# Designing a minibinder against an XRE family regulator

A tyrosine in a loop near the target's C terminus is the only aromatic residue in this binding site. Around it lie aliphatic side chains and open loops, and farther along is a helix bearing two glutamates. The target is an XRE family transcriptional regulator from Cyanophyceae, possibly one domain of the full protein.

Target sequence: MDMLLERKPLIRWKLRELMARKRVSIRKLAELTGMHRNSINHLRDFDVLPQVGAETLEKLCRALQCTPSDLIEYIPEPEEEQI

Starting binder sequence: SEEERRRRALDMMLNMLQEMQRILIRVHRNELSRAERERIAEIFRSGFERISKGLEPIYREFFQKHVRLFIEALERASQ

Co-folded model of the target and the binder:
Amino acid sequence: MDMLLERKPLIRWKLRELMARKRVSIRKLAELTGMHRNSINHLRDFDVLPQVGAETLEKLCRALQCTPSDLIEYIPEPEEEQI
Amino acid sequence: SEEERRRRALDMMLNMLQEMQRILIRVHRNELSRAERERIAEIFRSGFERISKGLEPIYREFFQKHVRLFIEALERASQ
Repeated sequence: MDMLLERKPLIRWKLRELMARKRVSIRKLAELTGMHRNSINHLRDFDVLPQVGAETLEKLCRALQCTPSDLIEYIPEPEEEQI
Repeated sequence: SEEERRRRALDMMLNMLQEMQRILIRVHRNELSRAERERIAEIFRSGFERISKGLEPIYREFFQKHVRLFIEALERASQ
């Protein structure tokens, strides 16, 4: 069942990891950003860059005191294929 | 206003990142010809030049890195 032939290039969304590392709950982040808890929970569930706008990105970076590199990371395809 | 221009530039950056994701999947599937990959690389290079002027330095540096890596992926696939 595993298709291990290749690794897909991905633009990673790291909100879940960053919130855990900074010990910021959904409730606290909603409070800091002024966003609804449901919106925070939804964004946290993505592992790949979701549809996100400038205002939301800036609110998250400001609330978590982070850079865009902390939230979004491009992982290039490895030079050698794997089977 | 300047704030509106800044926000628009950041929105455009995010849109281009979303397109990079879609295009990389097509590159992975070998669905793009060499000519198509070269055209896409020029579009993104030009797009970065236009958008970067409105970005704050931290977003500009971030975007520059991602555009560079994306173009390298396109060019590597063509080799």

The 79-residue binder meets the target with helices 1 and 3. Each round mutates the current lead, the best design so far, and is compared with it. All structures and outcomes here are computed predictions of the interface, not measurements. Target residues are always labelled as such; the others belong to the binder.

## Helix 1 and the target's loops

Round 1 combines D11W, L14F and Q18M. D11 hydrogen-bonds to the backbone of target A54, L14 rests on target V52, G53 and L57, and Q18 bonds to the backbone of target L49 and P50. Predicted binding is greatly reduced. The model cannot place the binder reliably, so there are no new contacts to read. Added bulk and lost hydrogen bonds are both plausible causes.

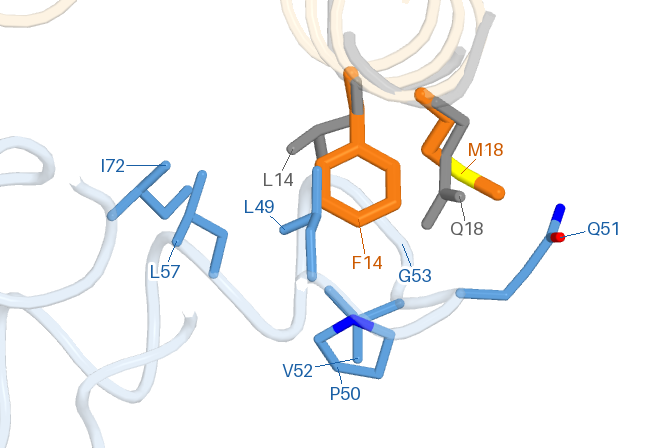
L14F and Q18M near target L49 to G53 and L57, with old side chains gray, new ones orange and target residues blue. Throughout, dashed lines are the polar contacts of just the one model drawn; the text goes by what most predictions agree on, which may be fewer bonds.

Round 2 makes L17F, replacing a leucine that lies against target I11. This is predicted to weaken binding. The ring keeps that contact and also reaches target I72, so the contacts alone do not explain the loss; its shape may suit the space less well.

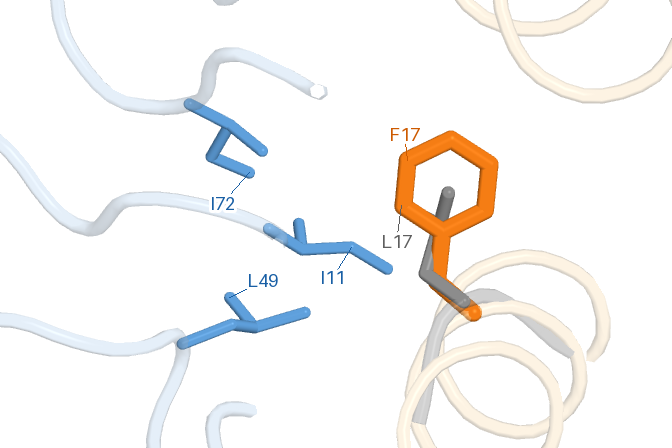
L17F beside target I11, L49 and I72.

Round 3 brings Q18N, H28A and H66I. Q18 bonds to the backbone of target L49 and P50, H28 leans on target K8, and H66 touches target Y74 and bonds to its backbone. Predicted binding is improved, and this becomes the current lead. N18 and A28 only graze the target, I66 sits against target Y74, and R7 loses contact with target E55. Isoleucine may be a good nonpolar partner for the ring, but the gain cannot be assigned to one mutation.

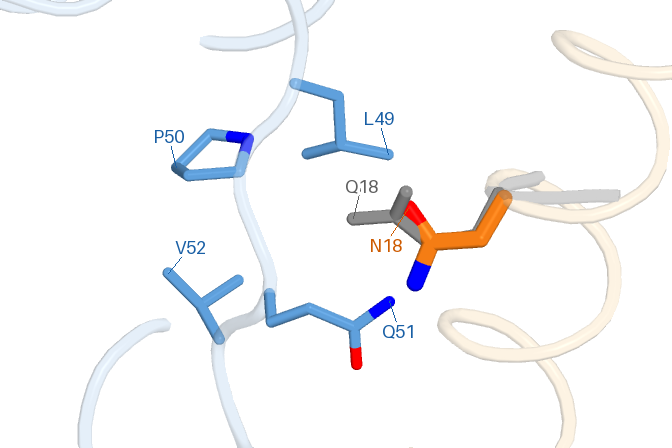
Q18N beside target L49, P50, Q51 and V52.

## The edges and middle of the site

Round 4 tests R6H, where the arginine forms a salt bridge with target E58. The mutation is predicted to strengthen binding and is carried forward. H6 hydrogen-bonds to the same glutamate. Since R7 already pairs with that charge, a shorter, less flexible partner may be enough here.

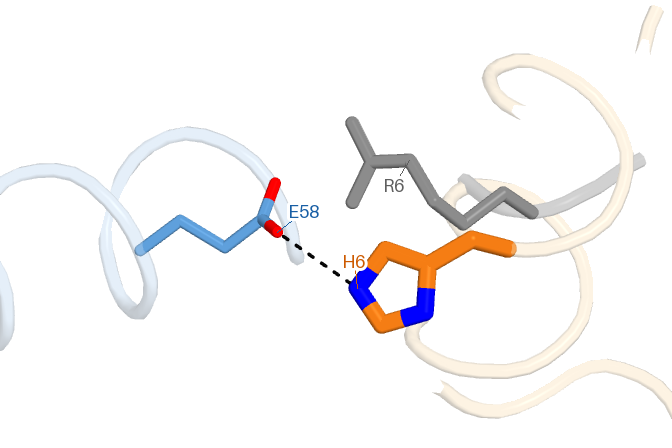
R6H beside target E58.

Round 5 makes R29H at the far end of helix 1, where the arginine has no consistent target contact. Predicted binding is essentially unchanged, and R29 stays. The histidine finds no lasting partner either, which probably explains the indifference.

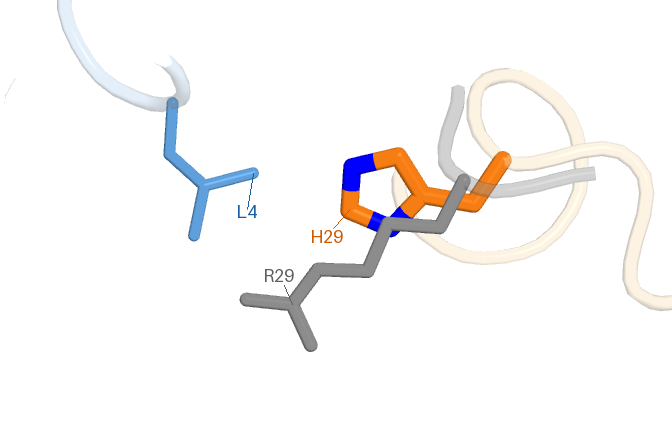
R29H near target L4.

Round 6 joins I25R, I58W and R76Y. Of the old residues, only I58 steadily touches the target, at T67 and P68. Together they reduce predicted binding, and none is kept. W58 retains only target T67, R25 brushes target V48, and Y76 finds no partner. Elsewhere, hydrogen bonds shift and Y59 leaves target L57. The larger side chains may disturb the fit, though their effects cannot be separated.

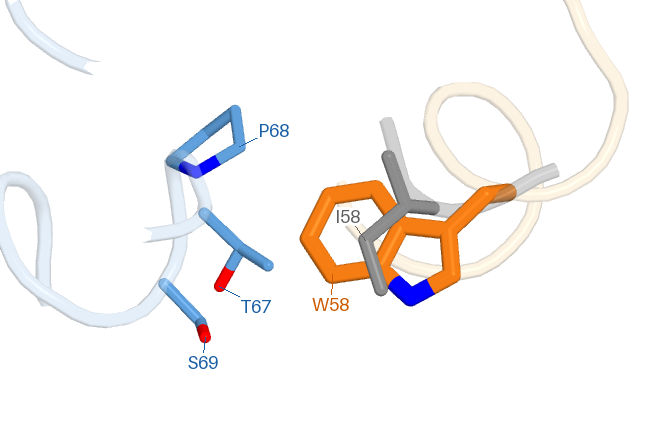
I58W beside target T67, P68 and S69.

Round 7 shortens a side chain with Q21N. In the current lead, Q21 touches target V48 and bonds to the backbone of target L49. Predicted binding is improved, giving a new lead. N21 switches loops, resting on target I11 and bonding to its backbone. N18 gains a bond to the backbone of target P50, and L24 moves from target P9 to target L10, while I58 and Y59 each give up a contact. The shorter amide seems to let helix 1 hold both loops.

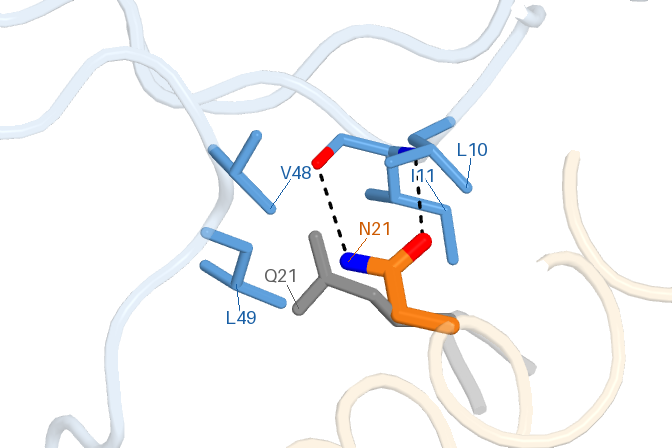
Q21N among target L10, I11, V48 and L49.

## The acidic helix and neighboring hydrophobic surface

Round 8 combines R7I, L10F and F70T. R7 pairs with target E58, L10 lies on target A54, L57 and E58, and F70 skims target Y74. The set is predicted to weaken binding sharply. I7 and T70 make only glancing contacts. F10 keeps the leucine's partners, but L14 loses target V52 and L24 loses target Y74. The ring may shift helix 1, although any of the mutations could contribute.

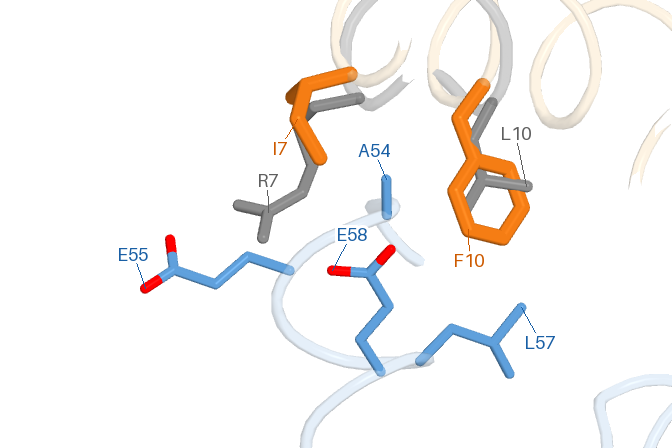
L10F and R7I beside target A54, E55, L57 and E58.

Round 9 makes R7E, Y59F and I66A, altering the salt bridge to target E58 and the contacts with target P68 and Y74, respectively. Predicted binding is again greatly reduced. E7 hardly reaches target A54, A66 nearly lets go of target Y74, and F59 adds target L57. Likely costs are a negative charge near the target's glutamates and less cover for its tyrosine.

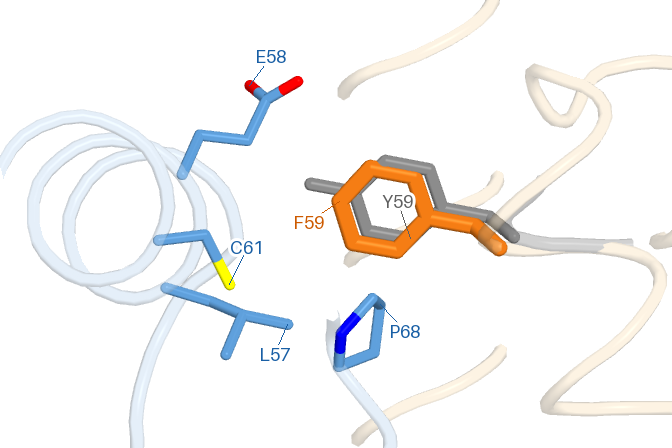
Y59F near target L57, E58, C61 and P68.

Round 10 introduces L17K, I58K and L69M. L17 now nestles among target I11, L49 and I72, I58 has no steady partner, and L69 touches target Y74 and P76. Predicted binding is reduced by a wide margin. No trustworthy arrangement of the complex emerges. Burying a lysine at position 17 is a reasonable suspect, but it is not tested alone.

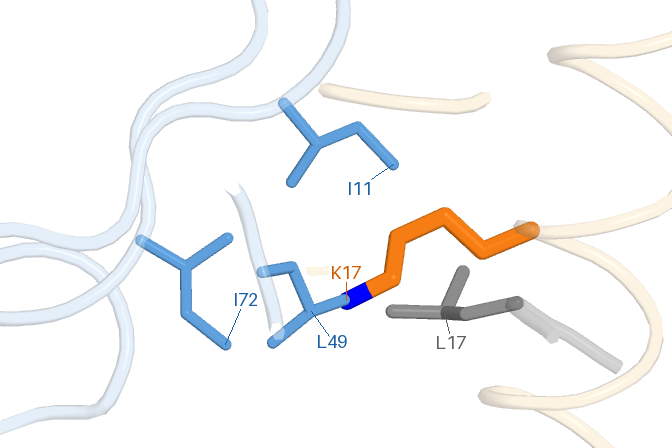
L17K beside target I11, L49 and I72.

Round 11 takes Y59F by itself, removing the hydroxyl from a ring that rests on target P68. Predicted binding is about the same, so Y59 remains. F59 touches target L57 and P68, while I25 slips off target L10. The hydroxyl appears dispensable, which points to R7E, I66A or both for the loss in round 9.

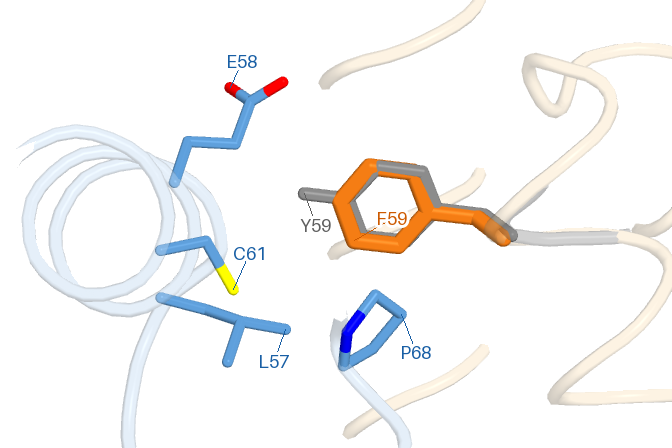
Y59F on its own, near target L57, E58, C61 and P68.

Round 12 tests L10Y, at the leucine covering target A54, L57 and E58. This single mutation is predicted to weaken binding severely. Y10 keeps those partners, but the hydrogen bonds from H6 to target E58 and from N18 to target P50 disappear. As with F10 in round 8, a ring here seems to displace the rest of the helix.

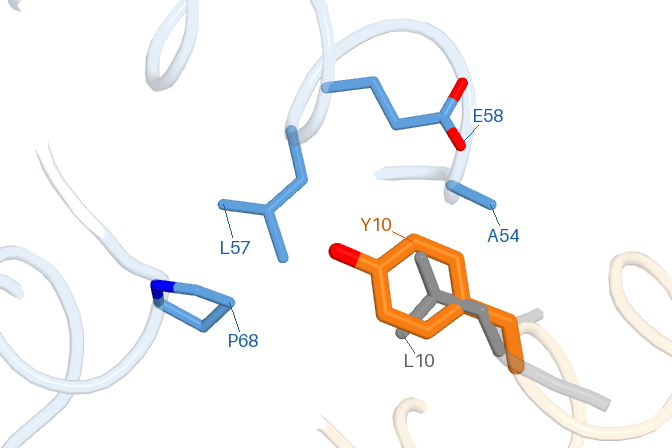
L10Y among target A54, L57, E58 and P68.

Round 13 makes R7L, at the arginine paired with target E58. Predicted binding is practically unchanged, and R7 is retained. L7 settles against target A54 and E55, perhaps making up for the salt bridge. Losing that bridge is therefore unlikely, by itself, to explain rounds 8 and 9.

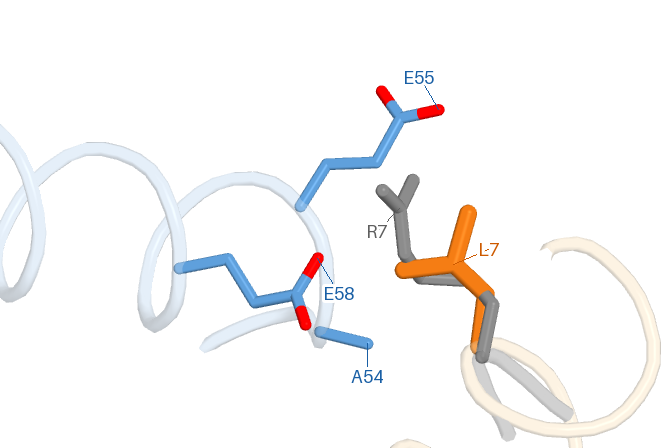
R7L beside target A54, E55 and E58.

## Contacts along the loops

Round 14 tries N21L, where the asparagine bonds to the backbone of target I11. Predicted binding is reduced. L21 touches target I11 and V48 but cannot make a side-chain hydrogen bond; N18 also loses its bond, and M20 leaves target I11. With leucine and glutamine both faring worse than asparagine, polarity and length each seem to matter.

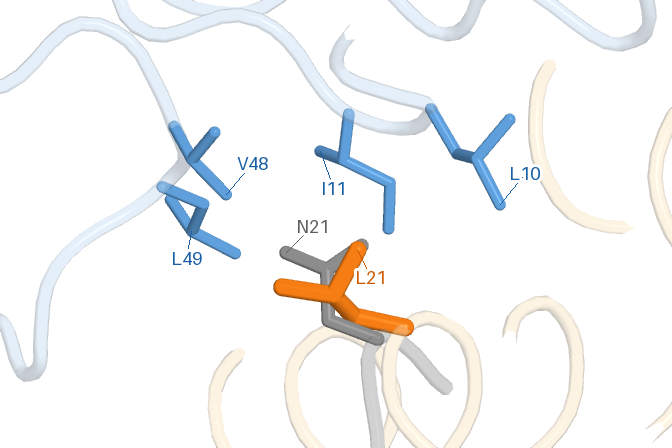
N21L among target L10, I11, V48 and L49.

Round 15 makes L69Q, at a leucine lying on target Y74 and P76. Predicted binding shows no real change, and L69 stays. Q69 keeps both contacts, suggesting that this spot is exposed enough to accept a polar tip.

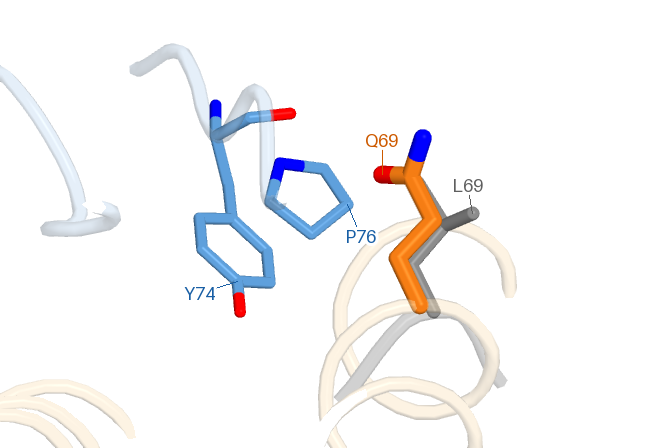
L69Q beside target Y74 and P76.

Round 16 tests N18L, replacing the asparagine bonded to the backbone of target P50. Predicted binding is about equal, and the current lead stands. L18 spreads over target L49, P50 and Q51, apparently trading a hydrogen bond for packing of similar value.

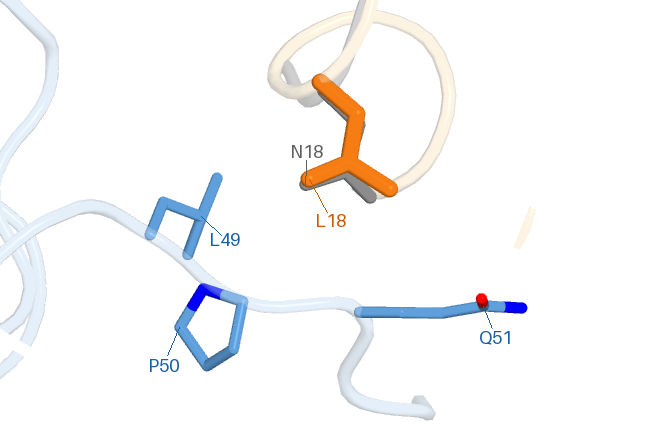
N18L beside target L49, P50 and Q51.

## What this target wants

The best design is the lead from round 7, carrying R6H, Q18N, Q21N, H28A and H66I. Its predicted binding is greatly improved over the start, and its interface is modelled with confidence.

Final binder sequence: SEEERHRRALDMMLNMLNEMNRILIRVARNELSRAERERIAEIFRSGFERISKGLEPIYREFFQKIVRLFIEALERASQ

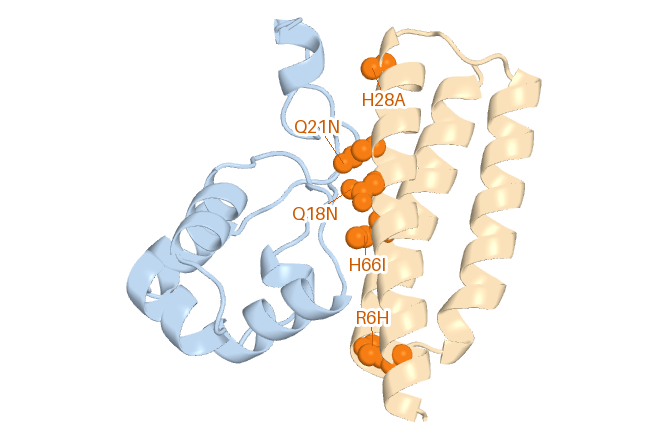
The final complex, with the target pale blue, the binder pale orange and the mutated side chains as orange spheres.

The predictions favor leucines along helix 1: L10 against the target's acidic helix, L14 over target V52, G53 and L57, and L17 among target I11, L49 and I72. Beside them, they favor compact hydrogen-bonding residues, with H6 facing target E58 and N21 at the backbone of target I11. D11 holds the backbone of target A54, though neither it nor L14 is tested alone.

On helix 3, the modelled interface uses an aromatic ring at 59 on target P68, the untested F62 on target P68, S69 and I72, and I66 on target Y74. Substitutions are tolerated at 7 (arginine or leucine), 18 (asparagine or leucine), 29 (arginine or histidine), 59 (tyrosine or phenylalanine) and 69 (leucine or glutamine).

The predictions argue against aromatic rings at 10 and 17 and against leucine at 21. More tentatively, since they appear only in combinations, they disfavor bulk at 11 and 14, glutamate at 7, lysine at 17 and alanine at 66.